The target is the toxin MazF from Actinomycetota.

Target sequence: MNYRQGDIVFDRYPDPIGHDPAGSRPALVVSDDFFNMSTSMTLLCPITSSAHVFPLHIDLPSGLGVSGKVATEQLRAFDLNHRSPKVIDHLDPASETMRAVLECVKSFF

Starting antibody Fv, with heavy (HC) and light (LC) chains each numbered sequentially: VH: QVQLVQSGGEVKKPGASVKVSCKASGYKFGDLIISWVRQAPGQGLEWMGWIVSPLGKTKYAQKVQGRVSMTIDTHTSTANMELRSLRSDDTAVYYCAKPSLSIFSGGSGTALAVWGQGTTVTVSS VL: DVVMTQSPLSLPVTLGQPASISCRSSQSLLDSNGNTYLSWFQQRPGQSPRRLIYKASNRASGVPDRFSGSGSGTDFTLKISRVEAEDVGVYYCMQDFLGVPTFGGGTKVEIK

All structures and outcomes here are computed predictions, not measurements.

Does HC D31G/V52R/S53A strengthen or weaken the complex with the target?

Prediction: It strengthens it, and this design becomes the parent. HC V52 only rested against target P55, whereas arginine hydrogen-bonds to that residue's backbone and reaches target L56 and C104. Its length and polar tip probably help, though the step does not isolate it. HC positions 31 and 53 make no stable contact before or after. Elsewhere, HC S108 gains a hydrogen bond to target H52, while contacts with target F108 and F109 are lost.

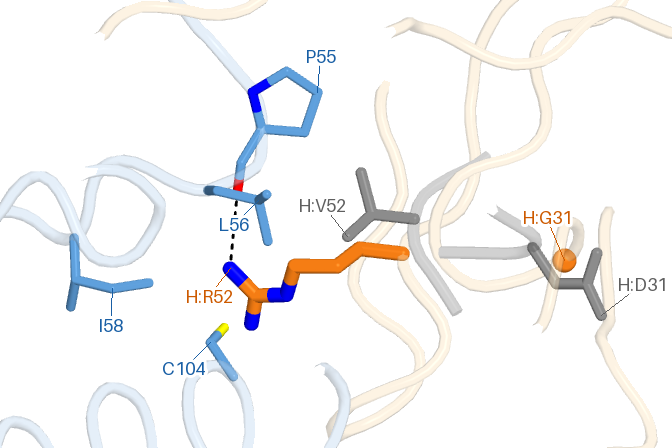
HC V52R and D31G are shown with target P55, L56, I58 and C104, with old side chains gray, new ones orange and target residues blue. In every panel, a dashed line is a polar contact in that particular model; the discussion ignores those that don't recur across predictions.

Is binding increased, decreased or unchanged by HC L55K/P99R?

Prediction: Decreased. HC L55 lay against target A100 and E103. Lysine keeps only the E103 contact and brings a positive charge near target R99, so repulsion is a plausible cause. HC position 99 still touches target F54 as arginine.

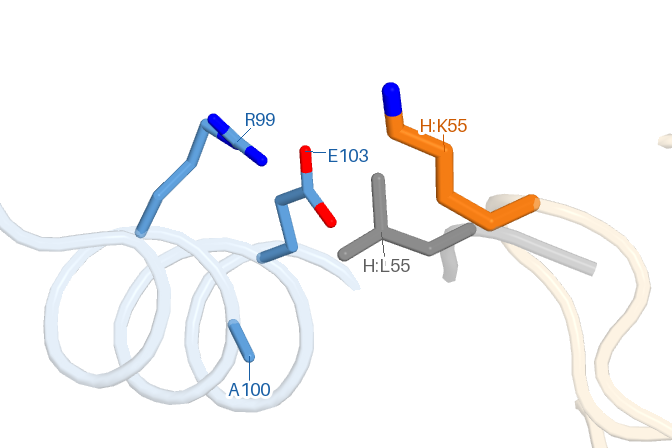
HC L55K is shown with target R99, A100 and E103.

How does LC N33S/F97W alter the way the binder recognises the target?

Prediction: Recognition worsens greatly, and no reliable binding arrangement emerges. In the parent, LC F97 nestles against target A51 and H52 and shares a backbone hydrogen bond with target V53. Tryptophan may be too bulky there, although the step also shortens LC N33, which grazed target R25, T48 and S50.

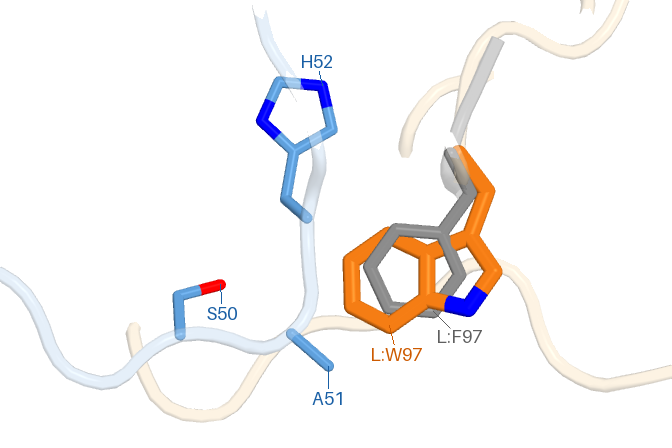
LC F97W is shown with target S50, A51 and H52.

Does HC L32Y/P54I strengthen the binder's hold on the target?

Prediction: No, binding gets weaker. Isoleucine meets target E103 and C104 just as proline did, and neither residue at HC position 32 makes a lasting contact. However, HC R52 loses target C104 and HC S108 loses its bond to target H52. Removing the rigid proline may unsettle the loop.

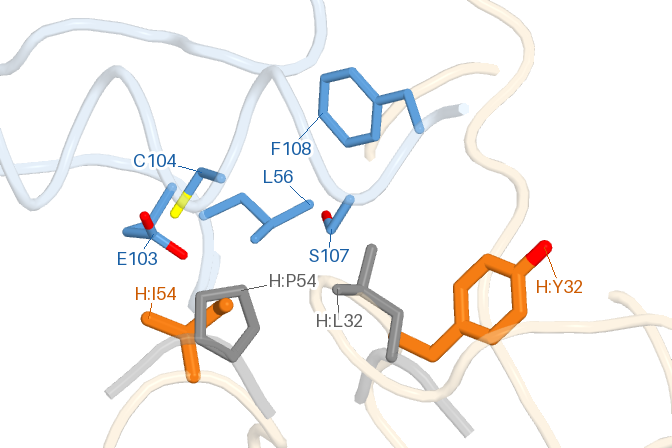
HC P54I and L32Y are shown with target L56, E103, C104, S107 and F108.

Weaker or stronger: the binder with HC S108H and LC D96N?

Prediction: Neither, and the parent stays. HC position 108 trades a hydrogen bond to target H52 for one to target Q74. LC position 96 keeps its backbone hydrogen bond to target H52, which suggests that this contact does not need aspartate's charge.

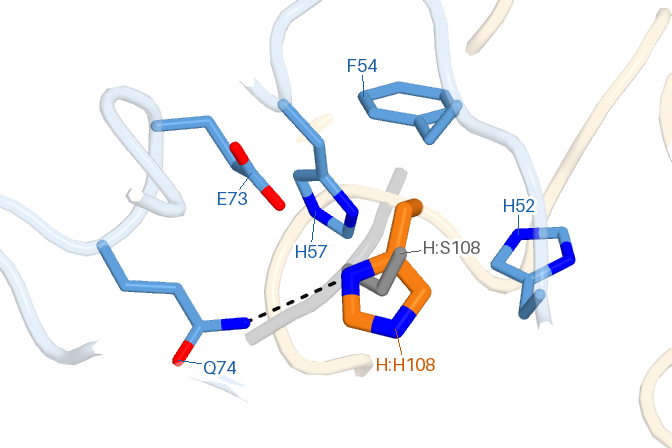
HC S108H is shown with target H52, F54, H57, E73 and Q74.

Would the binder bind better or worse after HC I103Y/S108Q?

Prediction: Worse. The parent has a backbone hydrogen bond from HC I103 to target R76 and a hydrogen bond from HC S108 to target H52. Neither new residue finds a lasting partner, so both links go without compensation.

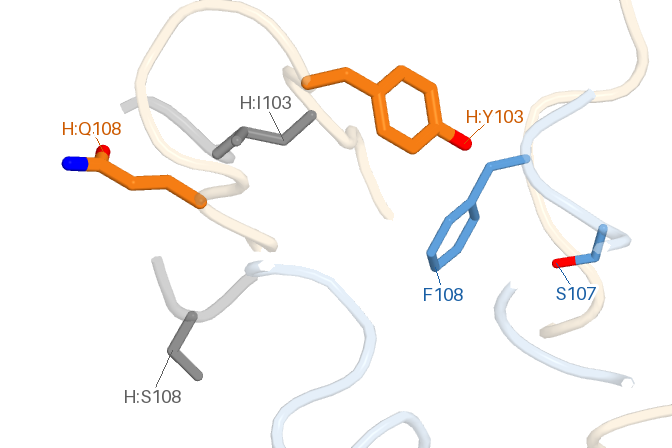
HC S108Q and I103Y are shown with target S107 and F108, with the old binder superimposed on the new pose.

Does HC W50L with LC F97L strengthen or weaken the complex?

Prediction: It weakens it. HC position 50 still touches target P55. LC position 97 keeps target H52 and the backbone bond to V53, but loses A51. The bond from HC S108 to target H52 also disappears. The leucines probably cover this surface less fully than the aromatic rings did.

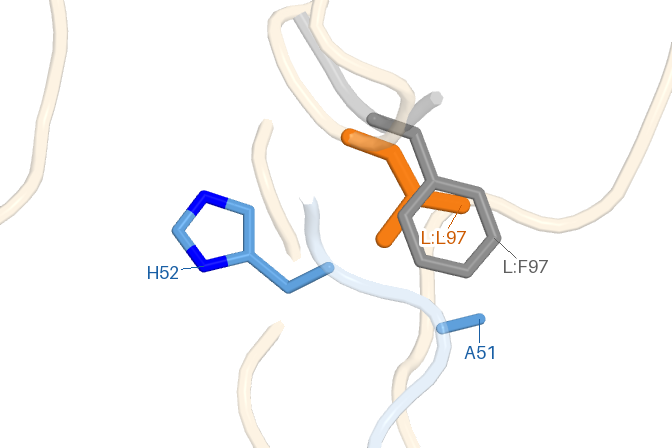
LC F97L is shown with target A51 and H52.

Is binding increased, decreased or unchanged by HC I33P/T110K with LC Y37R?

Prediction: Sharply decreased, with no dependable model of the complex. HC I33 covered target P55 and L56, HC T110 brushed target F54, and LC Y37 leaned on target H52. Proline could distort its loop, and two new positive charges may suit this largely nonpolar patch poorly, but the effects cannot be separated.

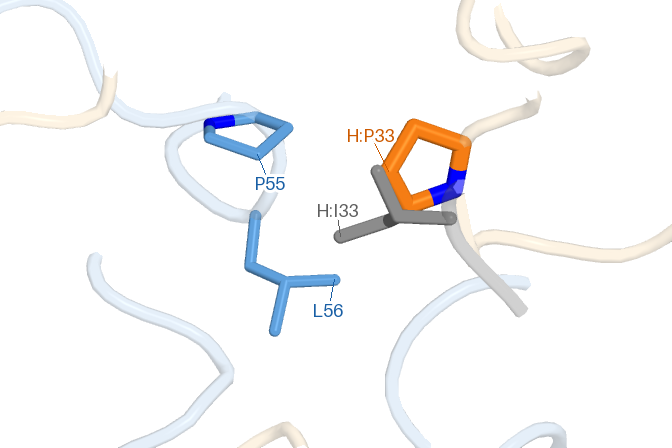
HC I33P is shown with target P55 and L56.

How does HC S100R with LC L98M alter recognition of the target?

Prediction: Recognition worsens. LC L98 sat against target A51, while the more flexible methionine only skims A51 and V53. Arginine at HC position 100 gives up serine's faint contact with target F54, and HC S108 loses its bond to target H52. The longer side chains seem to add no useful grip.

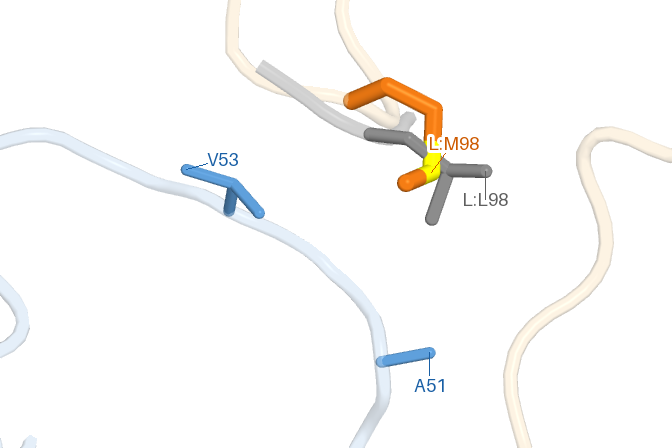
LC L98M is shown with target A51 and V53.

Does HC L101E with LC D31T/Y37I strengthen the binder's hold?

Prediction: No, binding gets much weaker, and the binder cannot be placed reliably. HC L101 lay against target F54, L56 and E73, so glutamate would put a charge beside two hydrophobic residues and a like charge. The step also replaces LC D31, which hydrogen-bonded to target S50, and removes the LC Y37 ring from target H52. Any of these could contribute.

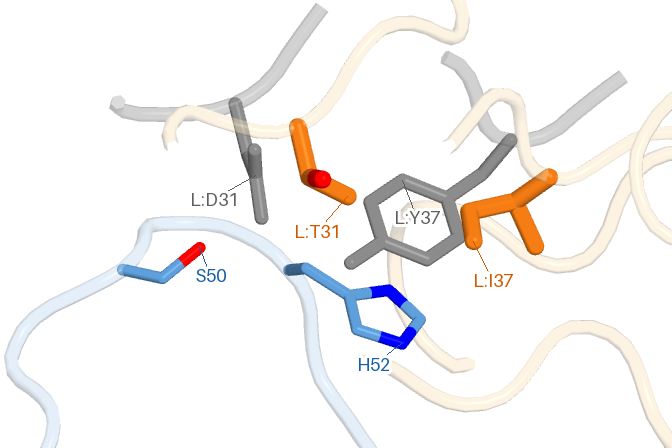
LC D31T and Y37I are shown with target S50 and H52.

Weaker or stronger: the binder with HC G56S/A111L?

Prediction: Stronger, and this becomes the parent. HC A111 had no stable contact, but leucine reaches target F54 and P55. Covering this nonpolar patch is the likeliest benefit, since HC position 56 still has no lasting partner. HC R52 also settles against target P55, and the backbone of HC G109 takes over from HC S108 in bonding to target H52.

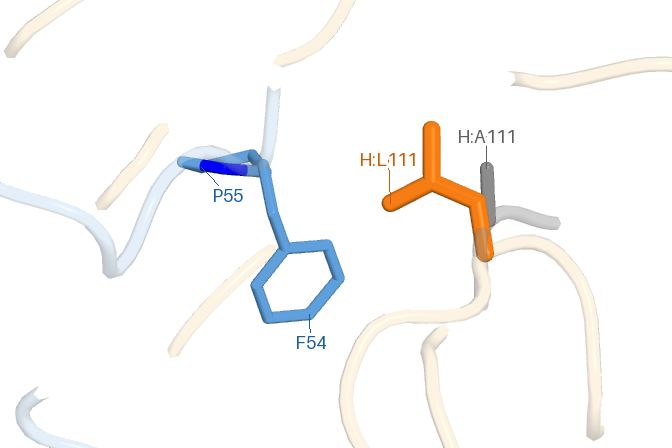
HC A111L is shown with target F54 and P55.

Would the binder bind better or worse after LC Y37H/G99M?

Prediction: Far worse, with no trustworthy placement on the target. In this parent, LC Y37 both rests on and hydrogen-bonds to target H52, and LC G99 lies just within reach of target V53. Histidine may be too short to stand in for tyrosine, or methionine may crowd a spot that suited glycine.

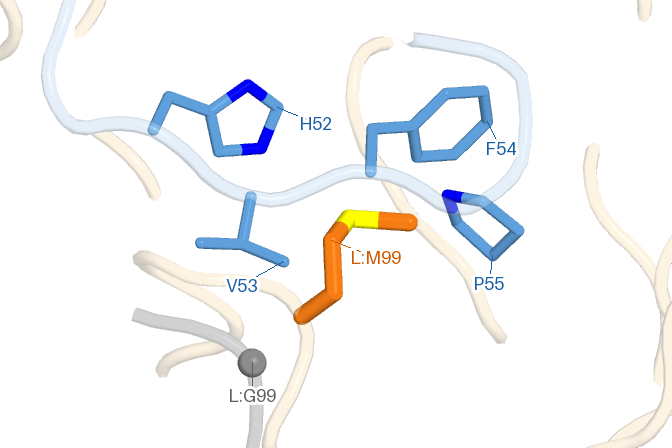
LC G99M is shown with target H52, V53, F54 and P55, with the variant superimposed on the earlier design's pose.

Does HC R52K/P54S/L101I strengthen or weaken the complex?

Prediction: It weakens it. Lysine preserves the hydrogen bond to the target P55 backbone but loses target C104. Serine only grazes target E103 and C104, where proline sat closely, and isoleucine loses leucine's contact with target F54. HC L32 also leaves target L56 and F108. This looser fit apparently outweighs a new backbone bond between HC G31 and target S107.

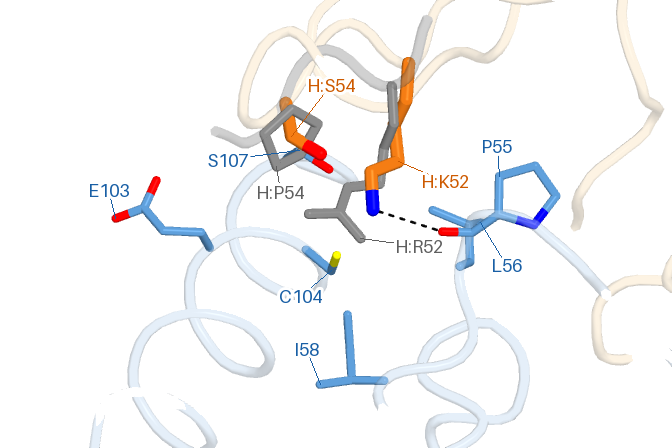
HC R52K and P54S are shown with target P55, L56, I58, E103, C104 and S107.

Is binding increased, decreased or unchanged by HC I103F with LC P101T?

Prediction: Increased, making this the parent. HC I103 had no stable contact in the preceding parent, whereas HC F103 bonds through its backbone to target R76. HC G107 gains a backbone bond to target Q74, and HC S108 replaces HC G109 at target H52, though two binder residues leave target L56. LC position 101 has no lasting contact either way. The gain may come from loop positioning, since isoleucine once made the same R76 bond. The contacts do not explain why tyrosine, in another combination, lost it.

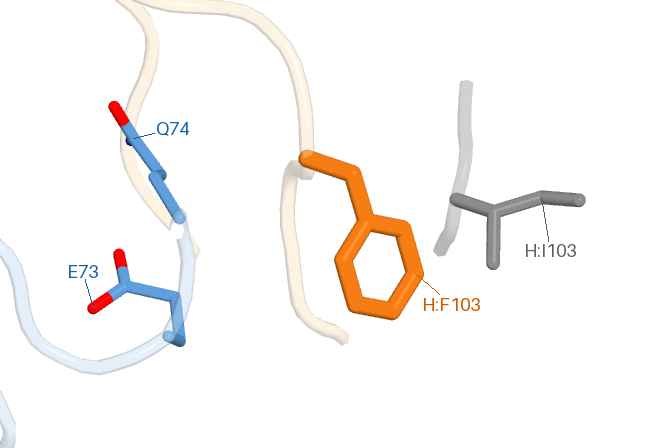
HC I103F is shown with target E73 and Q74, with the old binder superimposed on the new pose.

How does HC S105G with LC Y37E alter recognition of the target?

Prediction: Recognition worsens, so the parent is kept. Glutamate still touches target H52 and even hydrogen-bonds to it. HC S105 brushed target P21, R25, P46, Q74 and R76, while glycine retains only R25 and Q74. HC contacts with target H52, F54 and S107 fade as others with L56 and E73 appear. A more flexible loop or the missing ring could be responsible.

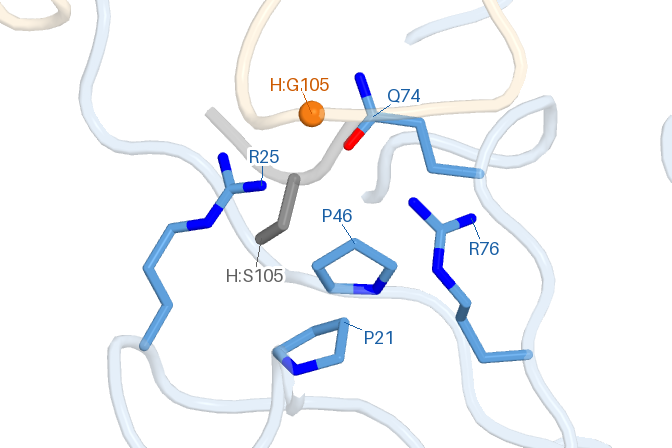
HC S105G is shown with target P21, R25, P46, Q74 and R76.

The best design carries HC D31G/V52R/S53A/G56S/I103F/A111L and LC P101T, and is predicted to bind far better than the starting antibody.

Final sequence: VH: QVQLVQSGGEVKKPGASVKVSCKASGYKFGGLIISWVRQAPGQGLEWMGWIRAPLSKTKYAQKVQGRVSMTIDTHTSTANMELRSLRSDDTAVYYCAKPSLSFFSGGSGTLLAVWGQGTTVTVSS VL: DVVMTQSPLSLPVTLGQPASISCRSSQSLLDSNGNTYLSWFQQRPGQSPRRLIYKASNRASGVPDRFSGSGSGTDFTLKISRVEAEDVGVYYCMQDFLGVTTFGGGTKVEIK

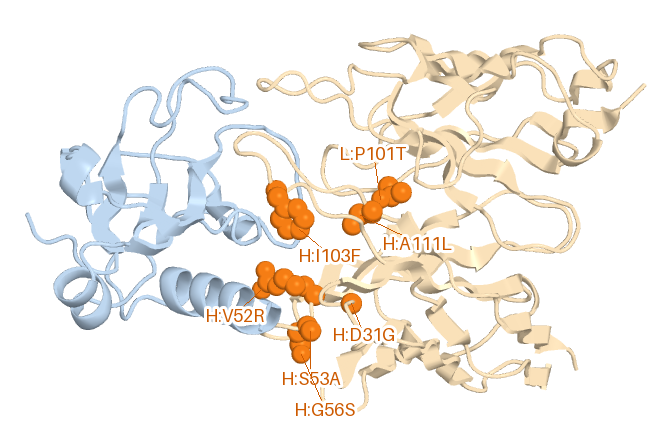
The whole final complex is shown with the target pale blue, the binder pale orange and side chains that differ from the start as orange spheres.

The predictions favor a binder that grips the target loop from S50 to L56. Its F54, P55 and L56 patch suits hydrophobic side chains at HC I33, W50, L101 and L111, with the long HC R52 bonding to the target backbone. Target S50 to V53 suits the hydrogen bonds of LC D31 and HC S108, the rings of LC Y37 and F97, and the nonpolar LC L98. The target helix from A100 to F108 suits nonpolar HC L32, P54 and L55, while target Q74 and R76 offer bonds to the backbone of the HC loop around F103.

The modelled outcomes argue against positive charge near target R99, negative charge beside target F54 and E73, and losing HC P54 or LC Y37, F97 or G99. Because every step combines replacements, each preference remains an inference.